Side-chain substitutions in a nanobody against Na(+)-translocating NADH-quinone reductase subunit F

The target is Na(+)-translocating NADH-quinone reductase subunit F.

Target sequence: MEFTEEELHYMAMNFIGEELQKMGFEFLAVNSKLKKHPQFVTYKKNEKNIFVLVQASLPPDDYTRLPAIASKMVAHAREQDARVWFAGVGITHADDLSRKPVKGEAYKLLFNGFNFLS

Starting nanobody, numbered sequentially along the chain: QVQLVETGGGLVQPGGSLRLSCTASGYTNKYYIYNWVRQAPGKGLEWLSGISGDGSETYYVDSVKGRFTISRDNAKNTLYLQMNSLQPDDTAVYFCARNFYPGLPNGYVYWGQGTQVTVSS

Backbone model:
Amino acid sequence: MEFTEEELHYMAMNFIGEELQKMGFEFLAVNSKLKKHPQFVTYKKNEKNIFVLVQASLPPDDYTRLPAIASKMVAHAREQDARVWFAGVGITHADDLSRKPVKGEAYKLLFNGFNFLS
Amino acid sequence: QVQLVETGGGLVQPGGSLRLSCTASGYTNKYYIYNWVRQAPGKGLEWLSGISGDGSETYYVDSVKGRFTISRDNAKNTLYLQMNSLQPDDTAVYFCARNFYPGLPNGYVYWGQGTQVTVSS
Repeated sequence: MEFTEEELHYMAMNFIGEELQKMGFEFLAVNSKLKKHPQFVTYKKNEKNIFVLVQASLPPDDYTRLPAIASKMVAHAREQDARVWFAGVGITHADDLSRKPVKGEAYKLLFNGFNFLS
Repeated sequence: QVQLVETGGGLVQPGGSLRLSCTASGYTNKYYIYNWVRQAPGKGLEWLSGISGDGSETYYVDSVKGRFTISRDNAKNTLYLQMNSLQPDDTAVYFCARNFYPGLPNGYVYWGQGTQVTVSS
């Protein structure tokens, strides 16, 4: 049974949201619905706010490839005196990174850190 | 770091009741959803109920509406699941977990260790 696009998106958001929390960020906004951007707006005392874009990708797609809205988001964030980070998350079957995940079977999340777009 | 600890499981007869607790440590805010998820023997994970980090919104899977009630003590960062009218099919390990969207049985980063609920005559 395959995961829906919405399920994959929420899996990626859950992972990235907890990574941001581990780094000491608080959330000013969370947009969990598919195609709502940015997915997170973060706050940390004495730092600029960060608009965080989160994108789930399946094999064979490159999970590090920037989303189409990246340049528009950078422009928008500049007007708000905020930064933009991108978090690409690959979701694969646990047994083989080239396989798509299957519901009921082990899966793996691939994440190579945030890409600082501004 | 975030820890989740479930308590309150046990053996109960059909028709009985139990109240599960989950104490969460660490940072919280209103955007988190705290959830109860269970795993019956030989089965997959099943999402049951969720509550927002400030307690203002609650969510239930249809199969437990009217029997299970989720609640939260914000001062203690503790959530509860009151389970009434328990039946043998409710036998499972019950976990608490947090995320940003209710209704998903998996994809959680932080899980508790689980508490066993057994409904048997």

All structures and binding effects described here, however plausible, are computed predictions and have not been measured.

The first variant combines Gly107→Val and Val109→Gln in the nanobody's CDR3 loop, and it ranks higher than the starting design. Gly107 offers only a backbone hydrogen bond to target Tyr107, whereas valine rests against target Glu7 and Met11. Gln109 trades valine's contact with target Glu18 for one with target Leu109, and hydrogen-bonds to target Asn14 and the Met11 backbone. Either substitution could account for the gain. Both are kept, making this variant the template, the design on which further variants are built and against which they are judged.

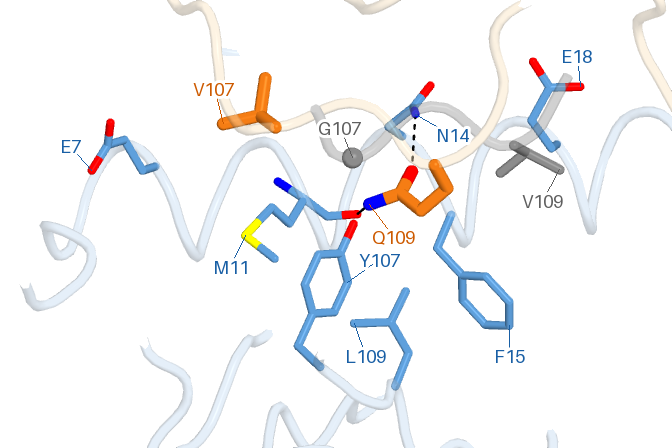
Gly107→Val and Val109→Gln, with old side chains in gray, new ones in orange and target residues, including Glu7, Met11 and Asn14, in blue. Each close-up shows one of several predicted models, with close polar atoms joined by dashes; a bond that most other predictions lack is treated as absent in the text.

With Asn99→Gly in CDR3, the design ranks far higher. Asparagine lies against target Asn14, which glycine hardly reaches. The backbones of nanobody Phe100 and Val107 now hydrogen-bond to Asn14, although Gln109 no longer does. Removing the side chain probably lets the loop's main chain settle against the target helix. This variant becomes the template.

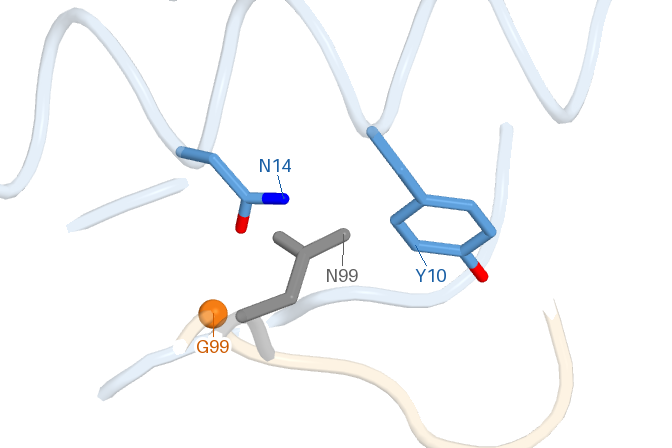
Asn99→Gly beside target Tyr10 and Asn14.

The CDR1 substitution Tyr32→Asn ranks lower than the template. Tyrosine contacts Phe27 on a target strand, while asparagine instead hydrogen-bonds to target Gln21. The new polar bond apparently cannot replace the contact between aromatic rings.

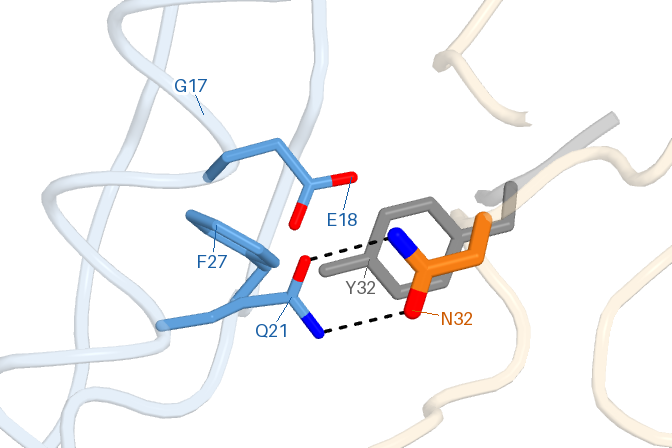
Tyr32→Asn near target Gln21 and Phe27.

Pairing Asn29→Gln with Tyr31→Asn in CDR1 lowers the ranking. Gln29 keeps the contact with target Phe27 and adds hydrogen bonds to target Gln21 and the Phe25 and Phe27 backbones. Tyr31, however, covers the target strand from Phe27 to Val30 and bonds to the Leu28 backbone, while Asn31 reaches only Phe27 and Val30. The lost coverage may outweigh the added bonds, though the two effects are not separated.

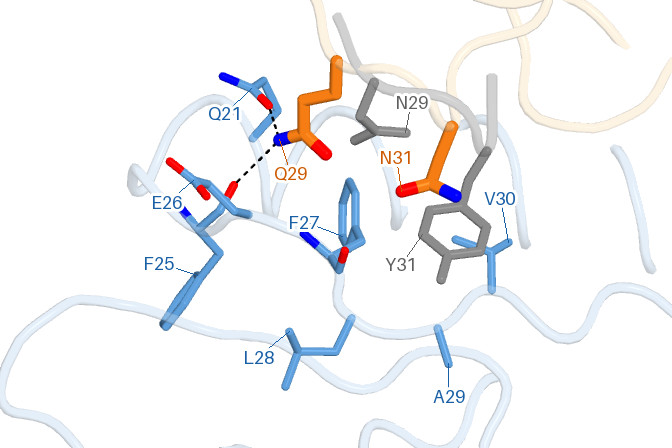
Asn29→Gln and Tyr31→Asn along target Phe25 to Val30.

Leu104→Val in CDR3 leaves the ranking about the same, and the template stands. Leucine touches target Glu7 and Tyr10, and the shorter valine retains only Tyr10, suggesting that the reach to Glu7 adds little.

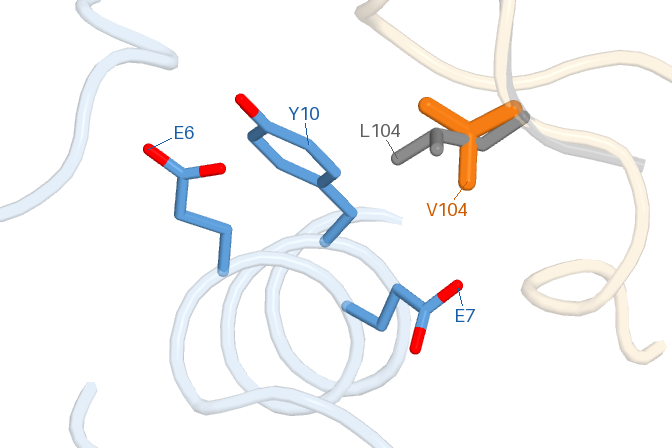
Leu104→Val beside target Glu7 and Tyr10.

The variant carrying Val107→Trp ranks far lower. Valine fits against target Glu7, Tyr10 and Met11 while its backbone bonds to target Asn14. Tryptophan keeps only Met11 of these partners and extends to target Phe3 and Tyr107. Its bulky indole ring probably displaces the loop from its close fit on the helix.

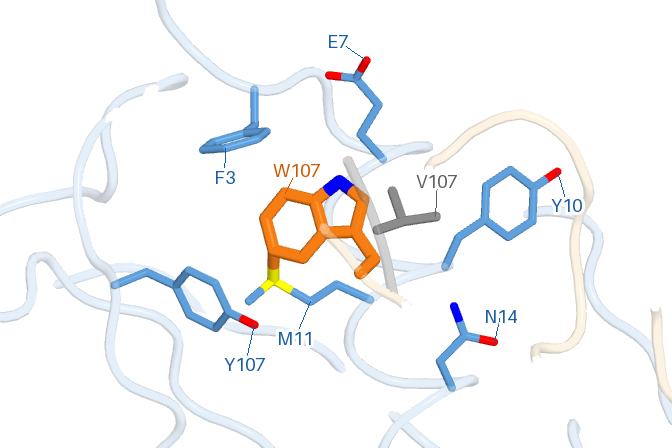
Val107→Trp among target Phe3, Met11, Asn14 and Tyr107.

Tyr32→Val ranks lower than the template. Valine loses the contact with target Phe27 and only grazes target Gln21. Though hydrophobic, it seems too short to stand in for the ring.

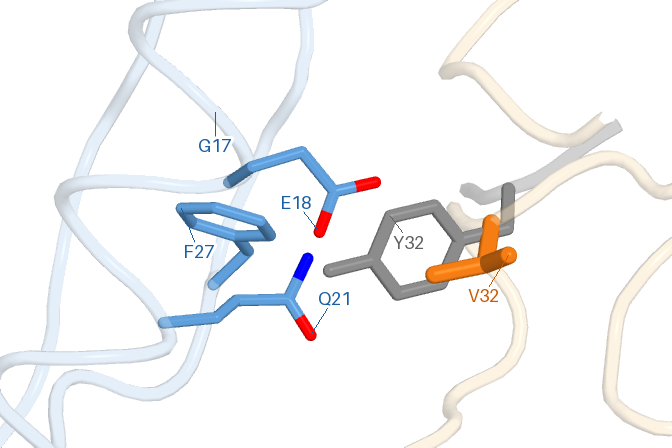
Tyr32→Val near target Gln21 and Phe27.

In CDR3, Tyr101→Ser ranks about level with the template and is not kept. Serine preserves tyrosine's contact with target Tyr10 and adds a hydrogen bond to target Asn14, while neighboring Phe100 loses its hold on target Met13 and Ser32. The gains and losses may cancel, and a large ring appears unnecessary here.

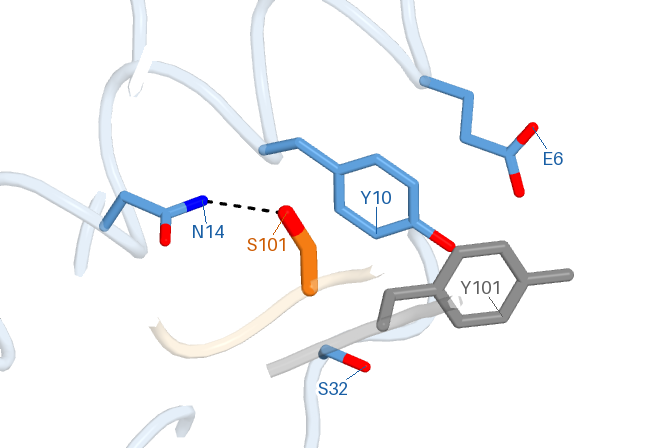
Tyr101→Ser with target Tyr10, Asn14 and Ser32.

The substitution Tyr32→His gives a lower ranking. Like asparagine, histidine hydrogen-bonds to target Gln21 and gives up target Phe27. Its smaller, more polar ring is apparently a poor replacement, so aromatic character alone may not suffice.

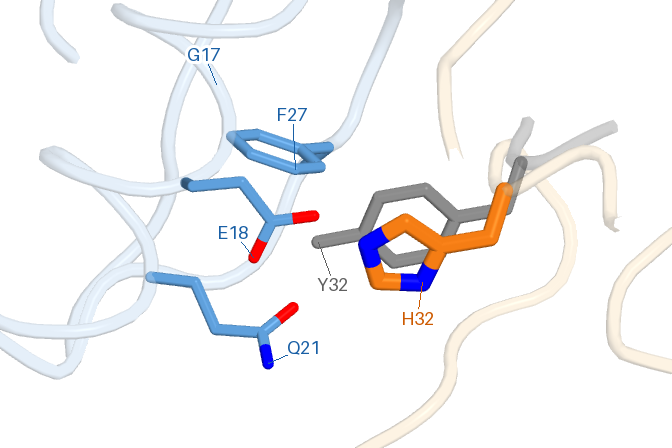
Tyr32→His near target Gln21 and Phe27.

When Arg98→Ser and Tyr108→Asn are made together in CDR3, the variant ranks far lower. In the template, Arg98 forms a salt bridge with target Glu18, and Tyr108 only skims target Asn14 and Tyr107. The variant cannot be placed reliably on the target, so its contacts are unknown. Losing the charge pair is a plausible cause, but the change at position 108 may also contribute.

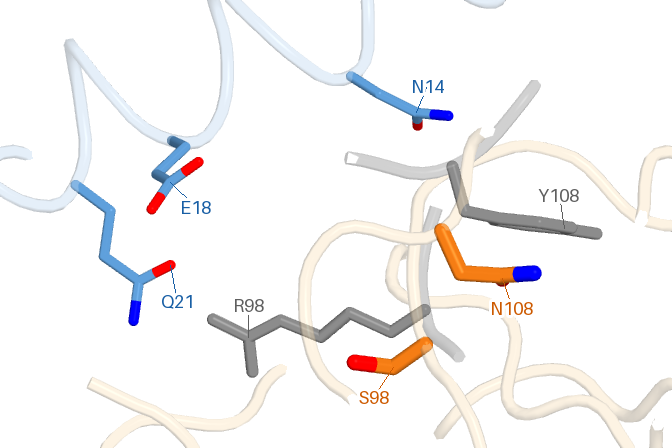
Arg98→Ser and Tyr108→Asn with target Asn14, Glu18 and Gln21.

A variant with Tyr27→Leu in CDR1 and Phe100→Met in CDR3 ranks lower. Leu27 keeps target Gln21 but loses target Glu26. Phe100 sits between the target's helix (Met13, Asn14, Gly17) and strands (Phe27, Val30, Phe40), whereas methionine retains only Phe27, Val30 and a backbone bond to Asn14. A flexible chain probably fills this space less well than a flat ring, although either substitution could be responsible.

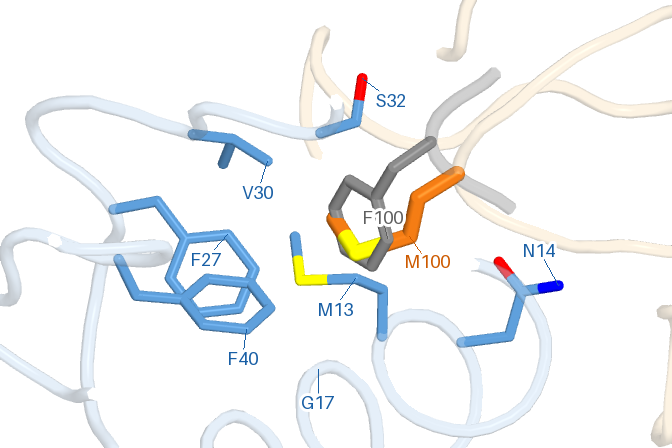
Phe100→Met among target Met13, Asn14, Phe27, Val30 and Phe40.

Asn29→Ser in CDR1 ranks higher and becomes the template. Asparagine leans on target Phe27, which serine scarcely meets. Elsewhere, nanobody Gln109 gains a hydrogen bond to the backbone of target Phe15, and nanobody Asn106 loses contact with target Phe3. These contacts do not clearly explain the gain.

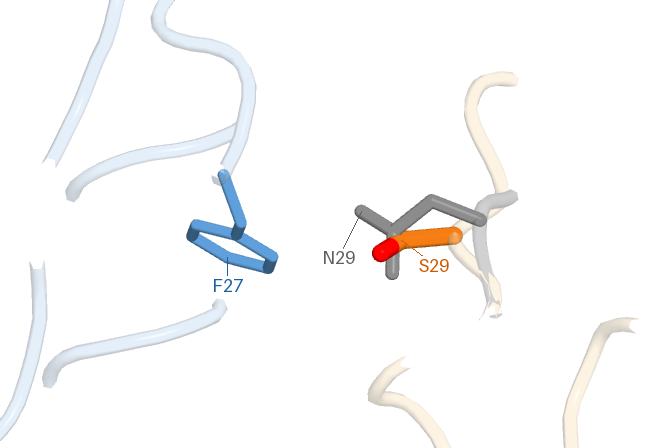
Asn29→Ser beside target Phe27.

Against this template, Tyr31→Phe ranks about the same and is not adopted. Without the hydroxyl, the hydrogen bond to the target Leu28 backbone disappears, but the ring still covers target Phe27 to Val30. The ring therefore seems to supply most of this residue's value.

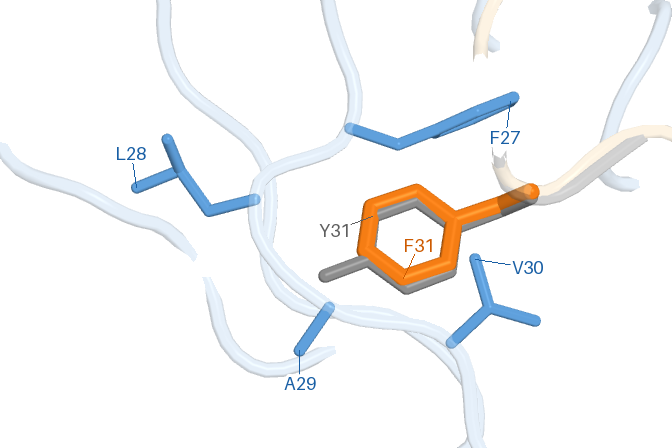
Tyr31→Phe along target Phe27, Leu28, Ala29 and Val30.

With Phe100→Thr, the design ranks lower. Threonine keeps the backbone bonds to target Asn14 and Ser32 and adds side-chain bonds to both, but of the ring's broad packing only the contact with target Val30 survives. The extra hydrogen bonds apparently do not compensate for leaving a largely nonpolar pocket underfilled.

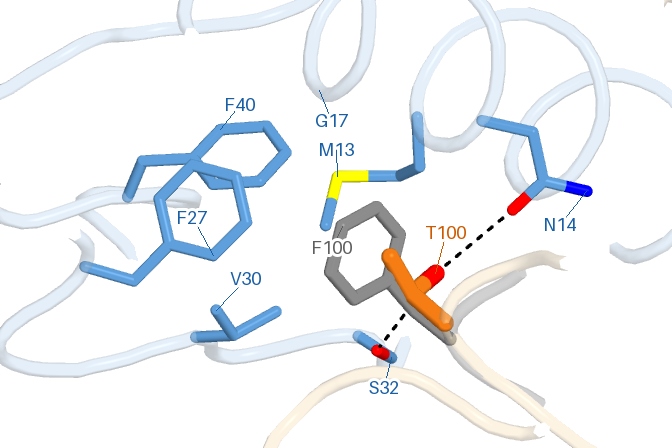
Phe100→Thr among target Asn14, Val30, Ser32 and Phe40.

Leu104→Ile makes no appreciable difference to the ranking, so leucine stays. Both isomers touch target Glu7 and Tyr10, and this site seems indifferent to where the side chain branches.

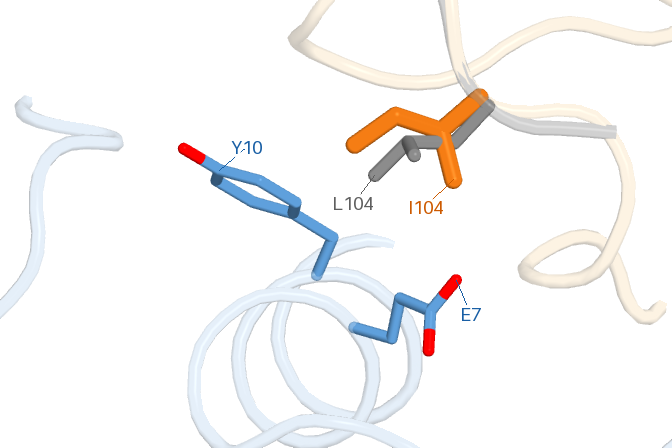
Leu104→Ile beside target Glu7 and Tyr10.

The Tyr27→Lys variant ranks roughly even with the template, which is retained. Tyrosine contacts target Gln21, Glu26 and Phe27 and bonds to the Phe27 backbone, whereas lysine merely brushes Gln21. Nanobody Tyr32 gains packing and a hydrogen bond with Gln21, which may offset the loss.

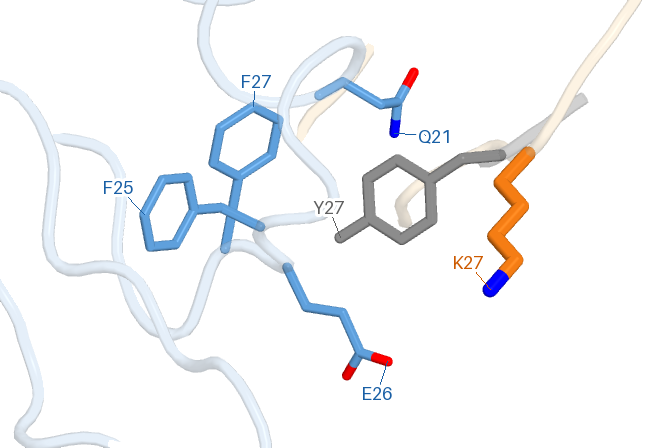
Tyr27→Lys near target Gln21, Glu26 and Phe27.

Tyr32→Met ranks far lower. Methionine lies against target Gln21 instead of Phe27, and nanobody Val2, Phe100 and Tyr108 lose interactions with target Glu18, Met13 and Tyr107, respectively. Every replacement tried at position 32 forfeits both its own Phe27 contact and that of Phe100 with Met13, suggesting that tyrosine also helps seat the neighboring loop.

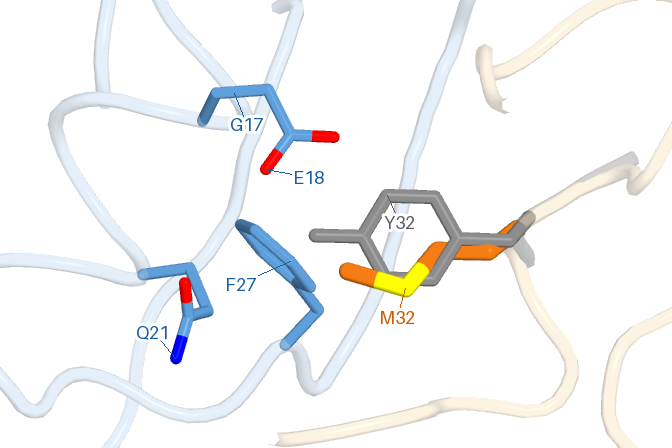
Tyr32→Met near target Glu18, Gln21 and Phe27.

After Tyr108→Phe, the ranking is essentially unchanged, and the substitution is not kept. Tyr108 makes a backbone hydrogen bond to target Tyr107, while phenylalanine has only glancing contact with target Asn14 and Tyr107. Nanobody Gln109 exchanges its bonds to the target Met11 and Phe15 backbones for one to Tyr107. The hydroxyl at position 108 appears dispensable.

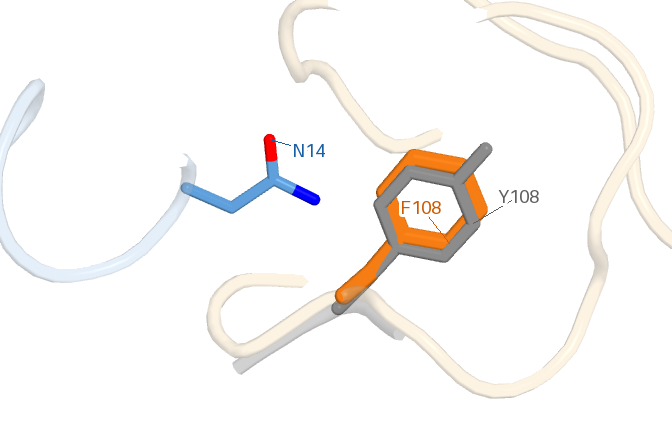
Tyr108→Phe beside target Asn14.

The best design overall carries Asn29→Ser, Asn99→Gly, Gly107→Val and Val109→Gln. It ranks far higher than the starting nanobody, and its interface is predicted with confidence.

Final sequence: QVQLVETGGGLVQPGGSLRLSCTASGYTSKYYIYNWVRQAPGKGLEWLSGISGDGSETYYVDSVKGRFTISRDNAKNTLYLQMNSLQPDDTAVYFCARGFYPGLPNVYQYWGQGTQVTVSS

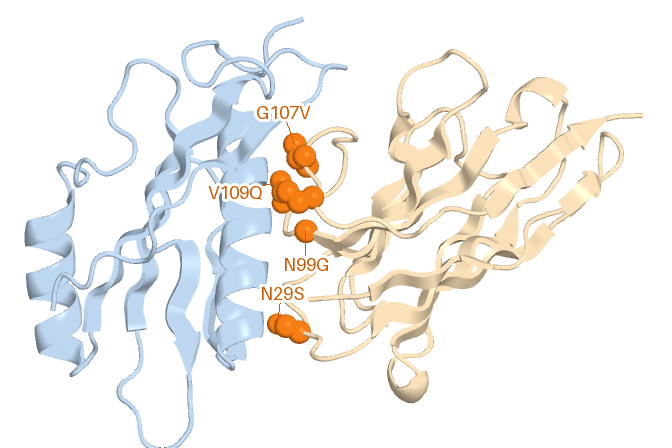
The whole final complex, with the target in pale blue, the nanobody in pale orange and side chains that differ from the start as orange spheres.

Against this target, the predictions favor a binder that brings aromatic rings to the surface around target Phe27 and Val30. Phe100 fills the pocket between helix and strands, Tyr32 meets target Phe27, and tyrosine or phenylalanine at position 31 covers the strand. Along the helix, they favor a close CDR3 fit, with glycine at 99 and the pairing of a compact Val107 with a hydrogen-bonding Gln109. Serine is preferred to asparagine at 29. Arg98 opposite target Glu18 and a ring at 108 are worth retaining, although their separate contributions are unresolved.

Nanobody positions 27, 101 and 104 are more tolerant. The changes to avoid, by these predictions, are great bulk at 107, replacement of Tyr32, and smaller or more flexible side chains at 100, even when the new residue offers additional hydrogen bonds.